Side-chain swaps in a nanobody against a Sciscionella cupin protein

The starting design is a 125-residue nanobody modelled against a cupin domain-containing protein from Sciscionella.

Target: MAERQGSIITEIGSWPLDGLPGKEIRLLTVEYPAGVHTPPHRHPGWQLIYVLEGRVTSRMEGEPVQRYEAGQHWFEPREHLHLDAGNDTAERAKILVAYVTEPGQPILVPEV

Starting nanobody: QVQLVESGGGVVQTGDSLMLSCTVSGHVSKAYSMGWFRQTPRKQREFVAAINDALGITIYGNSVKGRFTVSRDNAKNMVYLRMNSLKPEDTAVYFCAVGKGLSFSSSPLDQILYWGQGTQVTVSS

Here is the predicted structure of the unmutated complex.
């Protein structure tokens, strides 16, 4: 059968942060097919996001909905509840994520 | 207790396809991720692919993106890894794994709850 319709993450690499014991940086891409959104979740680490293709929607708890187009970036602090992350357009979207956390921590934890 | 048993490994040629299966006995929460790691001699285990149904996400290591597909059959309690366009570099022991959230990375993780015993894949040139 066909591939899943959800978002697709590619882990490009991870490295210990030189000079910052107990921290690592992971480089990821996230592809959002048209209309795909990630359910509420948290990130133990912080992240910087750069939009590679299309437009993505992001809503953090306590903040209004934000939209970012290719060439734009934003920062997400640790442990903040991410209420919505996705693509409400008819085109594919893709982001680049630099994620910093302690080794062994997950990149996403579902809010259940 | 959860047990994971891999199958489908073997010897194939460069360019071939192969599908690995992981039979899961016991209950695994939909909030957990299920996926695959691989290990060659003299190297640490490398993350290959994982799926998390609660998040609606699949995740792949860079070296396998576009060639490998992870999937899950909840009715059969199975996890699959379809491997296309195999290369000699894909030669490894492949392990099924279960972990919390999307914790699968290239580093050893204390978020992995269960490991299978592994199945050998050998890709001849």
């Amino acid at each position: 059968m066909a591939e899943r319709q959800g978002s697709i993450i590619t882990e490009i690499g991870s490295w210990p942060l030189d000079g910052l014991p107990g921290k690592e940086i992971r480089l990821l891409t996230v592809e959002y097919p048209a209309g795909v959104h990630t359910p509420p979740h948290r990130h133990p680490g912080w992240q910087l996001i750069y939009v590679l293709e299309g437009r993505v929607t992001s809503r953090m708890e306590g903040e209004p909905v934000q939209r970012y187009e290719a060439g734009q970036h934003w920062f997400e602090p640790r442990e903040h509840l991410h209420l919505d992350a996705g693509n409400d357009t008819a085109e594919r979207a893709k982001i680049l994520v630099a994620y910093v956390t302690e080794p062994g921590q997950p990149i996403l934890v579902p809010e259940v | 207790q959860v047990q994971l048993v891999e199958s489908g490994g073997g010897v194939v040629q460069t360019g071939d396809s192969l599908m690995l299966s992981c039979t899961v006995s016991g209950h695994v929460s939909k909030a957990y991720s299920m996926g695959w790691f691989r290990q060659t001699p003299r190297k640490q285990r490398e993350f290959v692919a994982a799926i998390n149904d609660a998040l609606g996400i699949t995740i792949y290591g860079n070296s396998v993106k576009g060639r490998f597909t992870v999937s899950r059959d909840n009715a059969k309690n199975m996890v699959y890894l379809r491997m296309n366009s195999l290369k000699p570099e894909d030669t490894a022991v492949y392990f099924c794994a279960v972990g919390k959230g999307l914790s699968f990375s290239s580093s050893p993780l204390d978020q992995i709850l269960y490991w299978g015993q592994g199945t050998q894949v050998t890709v001849s040139s």

Residues are numbered sequentially along each chain, without an antibody numbering scheme. The structures and binding effects here are computational estimates that experiments would have to confirm.

The binder's CDR2 and the framework after it lie along a target strand, with G56, T58, Y60 and N62 making backbone hydrogen bonds to target S7, I9 and E11. Binder L55 rests on target L108 and P110. In CDR3, L102 and S103 meet the target loop at I107 and P106, while S105 and S106 hydrogen-bond to target R26 and S14.

The first variant is G101->Y in CDR3, where the glycine only grazes target L108. Predicted affinity rises, and the swap is kept. The tyrosine packs against target P106 and V109, and binder I57 gains contact with target L108. The ring probably helps by covering nonpolar surface that glycine cannot reach.

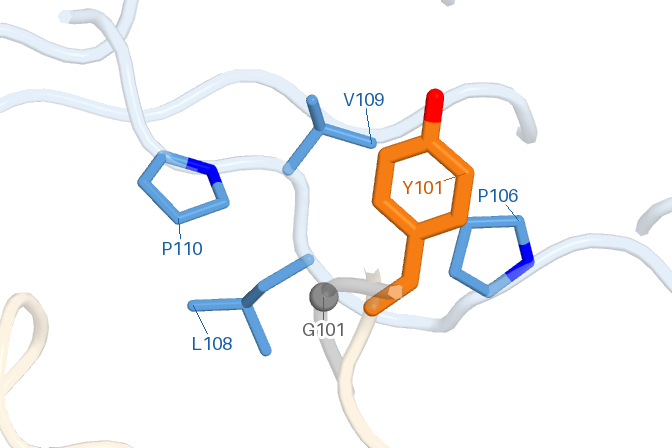
G101->Y near target P106, L108, V109 and P110, with the old side chain gray, the new one orange and target residues blue. Dashes in these pictures mark polar contacts in a single prediction; a bond that most other predictions lack is treated as absent in the text.

Next, Q111->N shortens a CDR3 side chain that hydrogen-bonds to the backbone of target G104. Predicted affinity is about the same, so glutamine stays. Asparagine makes the same bond, suggesting that either amide can reach.

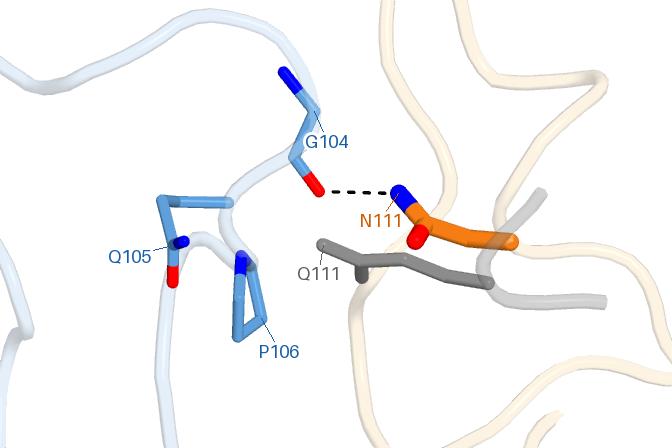
Q111->N beside target G104, Q105 and P106.

One variant combines L55->I, I59->T, L102->N and F104->I. Binder L55 sits on target L108 and P110, and I59 on target I9. Binder L102 brushes target I9 and the P106 to L108 stretch, and F104 brushes target E11 and R26. The set comes out behind in the prediction. I55 and T59 keep their partners, I55 adding target P39, but N102 only skims target L108 and I104 has no stable contact. Thinner nonpolar coverage may be the cost, though no swap is isolated.

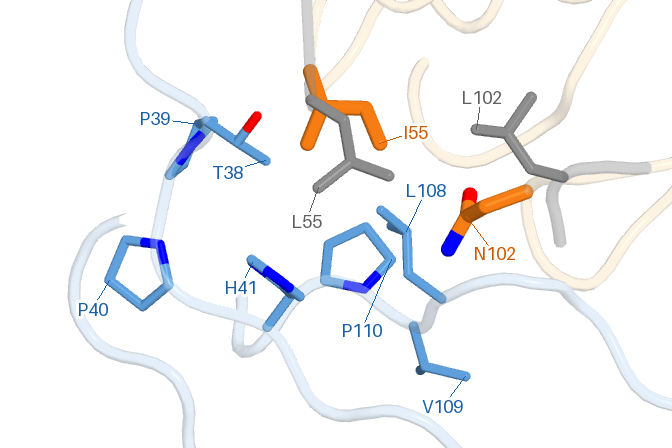
L55->I and L102->N near target P39, L108 and P110.

T58->P comes with S105->T, P108->T and Q111->M. Binder T58 pairs its backbone with target S7 and I9, S105 now hydrogen-bonds to target E11, and P108 and Q111 both contact target G104. Predicted affinity falls sharply, and the model finds no reliable binding arrangement. Proline at 58 is a plausible cause because it lacks the backbone NH used in strand pairing, but the other swaps may contribute.

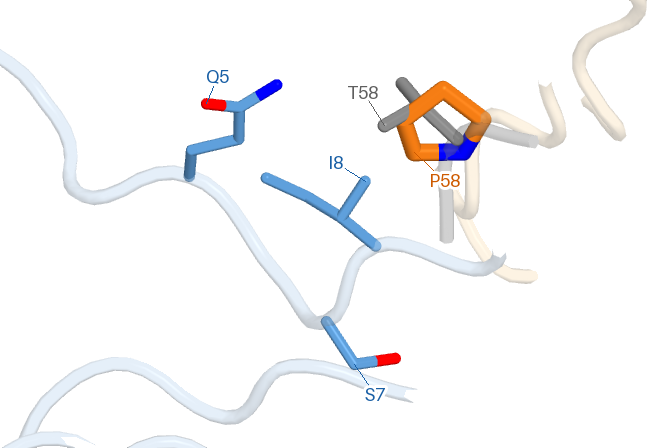
T58->P with target Q5, S7 and I8.

I57->L alters a CDR2 residue that packs on target I9 and L108. The predicted effect is neutral, and isoleucine stays. Leucine touches the same residues, so this spot seems to accept either branching pattern.

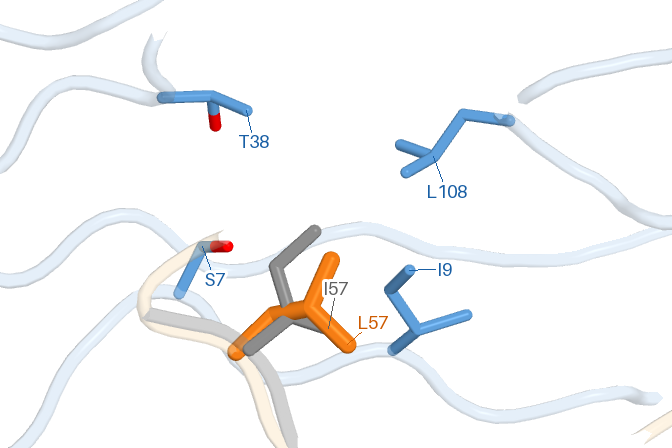
I57->L near target S7, I9, T38 and L108.

In CDR3, Y101->P, S103->P, S105->A and S106->N go in together. Binder Y101 covers target P106 and V109, S103 lightly touches target Q105 and P106, S105 bonds to target E11, and S106 has no lasting partner. The combination is predicted to weaken binding. P101 contacts target P110 instead, P103 packs on target P106, A105 rests against target E11, and N106 bonds to target E11 and S14. Losing the tyrosine's packing may outweigh these gains.

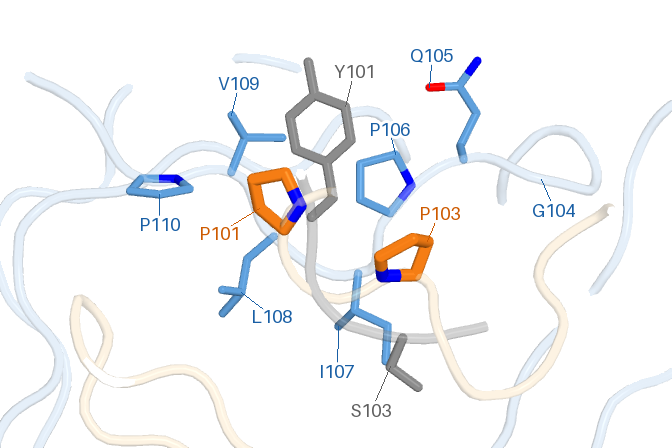
Y101->P and S103->P along the target loop from G104 to P110.

Another variant makes A54->L, L102->M, F104->M and S105->R. Binder A54 grazes target P39, L102 and F104 have only their light contacts, and S105 bonds to target E11. Predicted affinity is lower. L54 reaches target P110 and M104 packs on target I107, but M102 has no steady partner and R105 forms no salt bridge with target E11. The lost serine bond may matter, as may placing a positive charge near target R26.

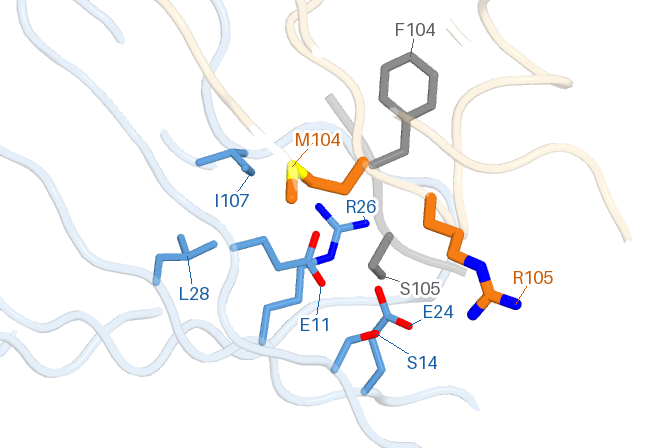
S105->R and F104->M near target E11, R26 and I107.

A54->L is then paired with G56->D, I57->V and D110->N. Besides binder A54's slight contact with target P39, G56 bonds through its backbone to target S7, I57 packs on target I9 and L108, and D110 has no stable contact. Predicted affinity rises greatly, making this the best design so far. D56 keeps the backbone bond and adds a salt bridge to target R4. L54 packs on target P110, V57 on target S7 and I9, and N110 skims target G104. The charge pair is an attractive explanation, though the gain belongs to the group.

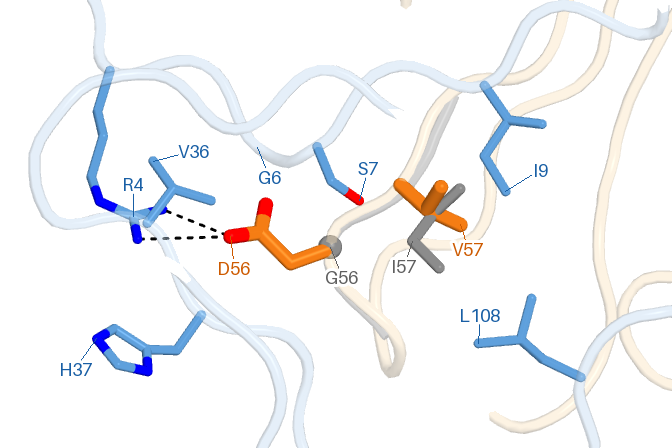
I57->V and G56->D near target R4, S7, I9 and L108.

P108->A removes a CDR3 ring that now lies against target P103 and G104. Predicted affinity hardly moves, and proline is retained. Alanine still meets target G104, so the contact with target P103 appears to add little.

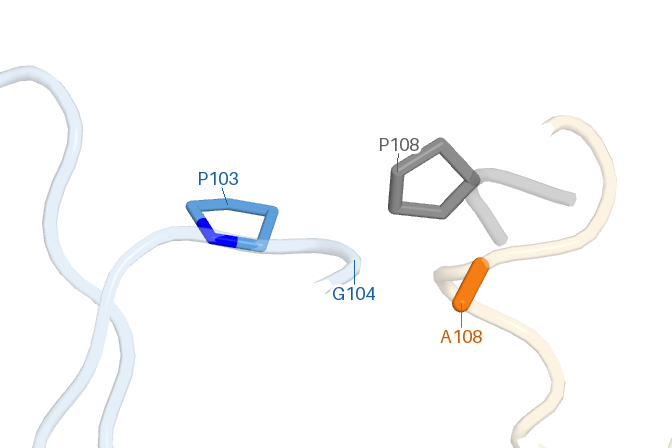
P108->A beside target P103 and G104.

The next swaps are A31->I, L54->E, L102->H and S103->T. Binder A31, in CDR1, grazes target P110, on which L54 packs. Binder L102 makes a backbone bond to target I107 and packs on target L108, while S103 rests on target P106. The predicted effect is negative. E54 still meets target P110, but H102 only brushes target P106, I31 and T103 have no steady contacts, and V57 leaves target S7. A looser hold on the target loop and a charge against its proline could both contribute.

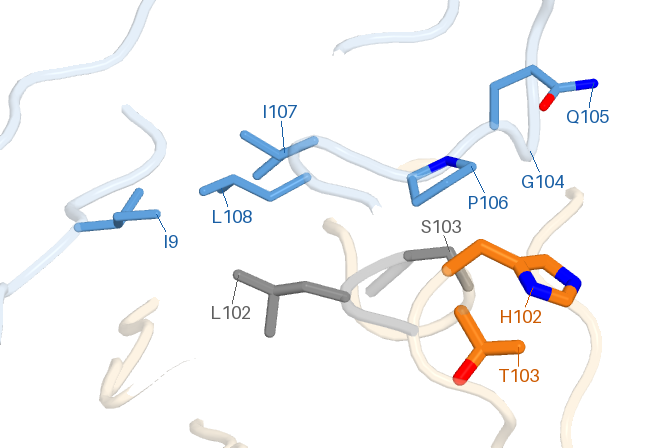
L102->H and S103->T near target I9, P106, I107 and L108.

A31->V and V57->G change the binder alanine near target P110 and the valine packed on target S7 and I9. This variant comes out far behind in the prediction. V31 skims target V112, and G57 only grazes target S7. Glycine gives up the packing on target I9 that isoleucine, leucine and valine all provide, and may make the paired strand too flexible. A contribution from V31 cannot be excluded.

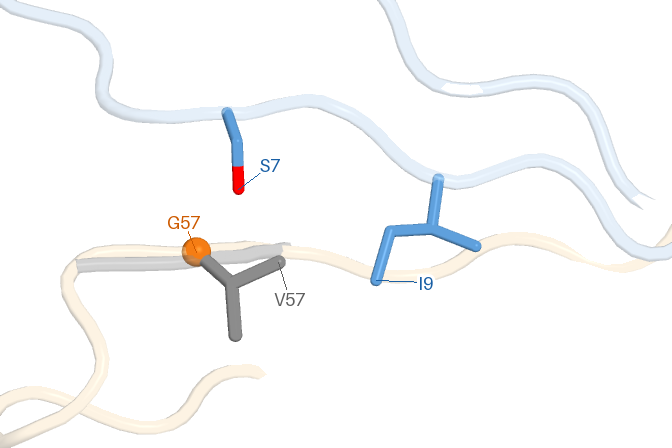
V57->G beside target S7 and I9.

F104->S and N110->E follow in CDR3. Binder F104 bonds to target R26 through its backbone, and N110 barely reaches target G104. The pair is predicted to strengthen binding, and both swaps are carried forward. S104 hydrogen-bonds to target E11 through both backbone and side chain, while E110 has no stable contact. Binder I59 gains packing on target E11 and I107, although Y101, L102 and S103 lose contacts with target P110, I107 and P106, respectively. A small hydroxyl side chain probably suits the glutamate and leaves room for I59.

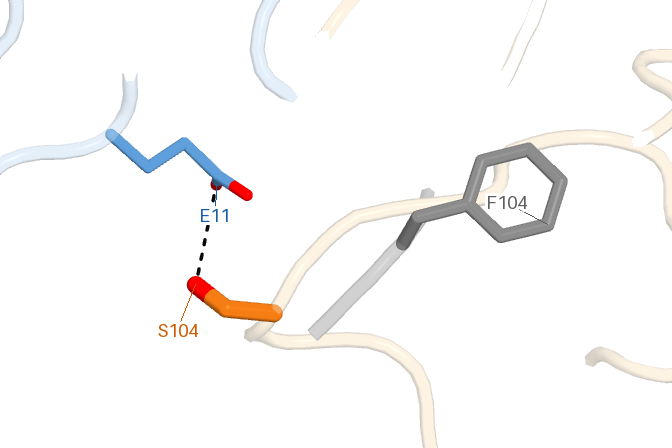
F104->S beside target E11, with the old binder overlaid on the new pose.

A further variant makes D56->G, S104->F, S105->G and P108->G. Binder D56 pairs with target R4, S104 bonds to target E11, S105 now bonds to target R26, and P108 has no steady partner. Predicted affinity falls, and the pose shifts. The salt bridge and both serines' side-chain bonds disappear, along with binder I59's packing on target E11 and I107. Backbone bonds from binder L102, F104 and S106 to target I107, R26 and E11 apparently do not compensate.

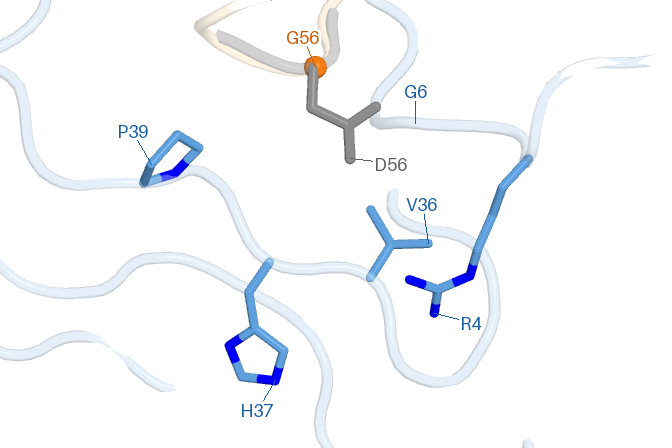
D56->G near target R4, G6, V36, H37 and P39.

S105->G and Q111->R replace binder residues that hydrogen-bond to target R26 and the backbone of target G104. Predicted affinity is lower. R111 preserves its bond, but G105 has no stable contact and binder I59 slips off target I107. This points toward the missing serine, without clearing the arginine.

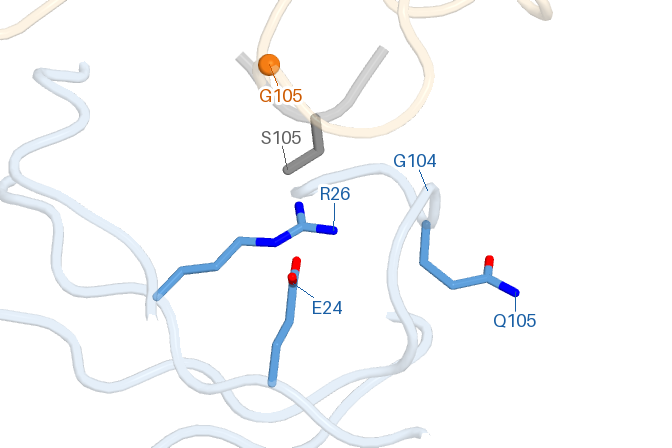
S105->G near target E24, R26, G104 and Q105.

S104->V alone changes the binder serine bonded to target E11. The swap is predicted to weaken binding. Valine packs on the glutamate without hydrogen-bonding, and binder I59 loses target E11 and I107, while S105 gains packing on target R26. This supports the idea that position 104 is best kept small and polar.

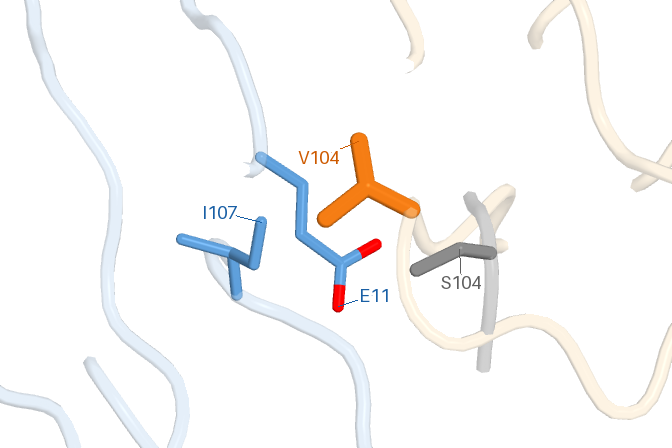
S104->V beside target E11 and I107.

L55->D, D56->F, I59->R and S103->T are tried together. Binder L55 covers target L108 and P110, D56 holds target R4 and S7, I59 packs on target I9, E11 and I107, and S103 grazes the latter two. The predicted effect is strongly negative. The pose shifts, and binder Y60 and N62 lose their backbone bonds to the target strand. D55 puts charge on a nonpolar patch, F56 touches target R4 without a salt bridge, and R59 bonds to target I9 but lies near the like-charged target R26. These mismatches probably outweigh T103's new bonds to target R26 and I107.

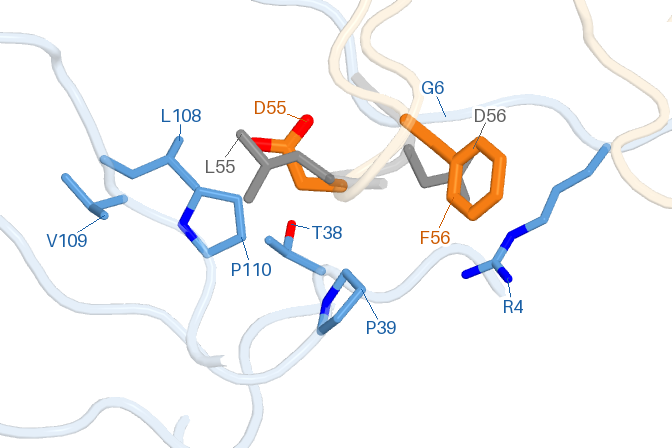
L55->D and D56->F near target R4, L108 and P110.

The best design overall carries A54->L, G56->D, I57->V, G101->Y, F104->S and D110->E. Its predicted affinity is far higher than the starting design's, and its interface is modelled with confidence.

Final nanobody: QVQLVESGGGVVQTGDSLMLSCTVSGHVSKAYSMGWFRQTPRKQREFVAAINDLLDVTIYGNSVKGRFTVSRDNAKNMVYLRMNSLKPEDTAVYFCAVGKYLSSSSSPLEQILYWGQGTQVTVSS

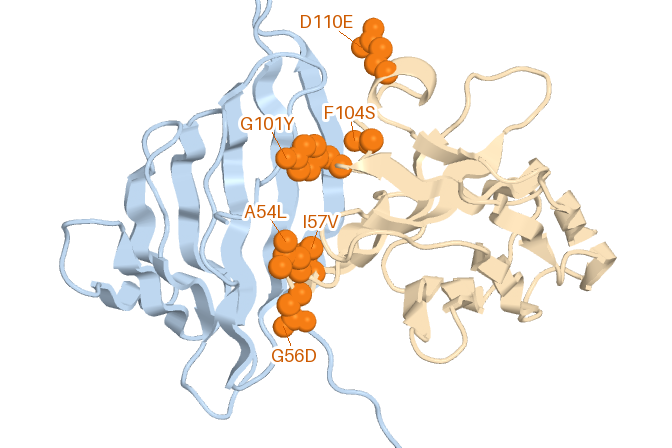
The final complex, with the target pale blue, the binder pale orange and side chains that differ from the start as orange spheres.

For this target, the predictions favor intact backbone pairing of binder positions 56, 58, 60 and 62 with target S7, I9 and E11. They favor aliphatic side chains at binder 57 and 59 over target I9, leucines at 54 and 55 against target P110, and tyrosine at 101 on target P106 and V109. The favored polar contacts are binder D56 with target R4, S104 with target E11, S105 with target R26, and an amide at 111 with the backbone of target G104. Single swaps support Y101 and S104 most directly, while the other preferences rest largely on contacts and grouped changes. The predictions argue against valine at binder 104 and, less directly, against proline or side-chain loss within the paired strand at 58 and 57, charges on the nonpolar patch, and arginine near target R26.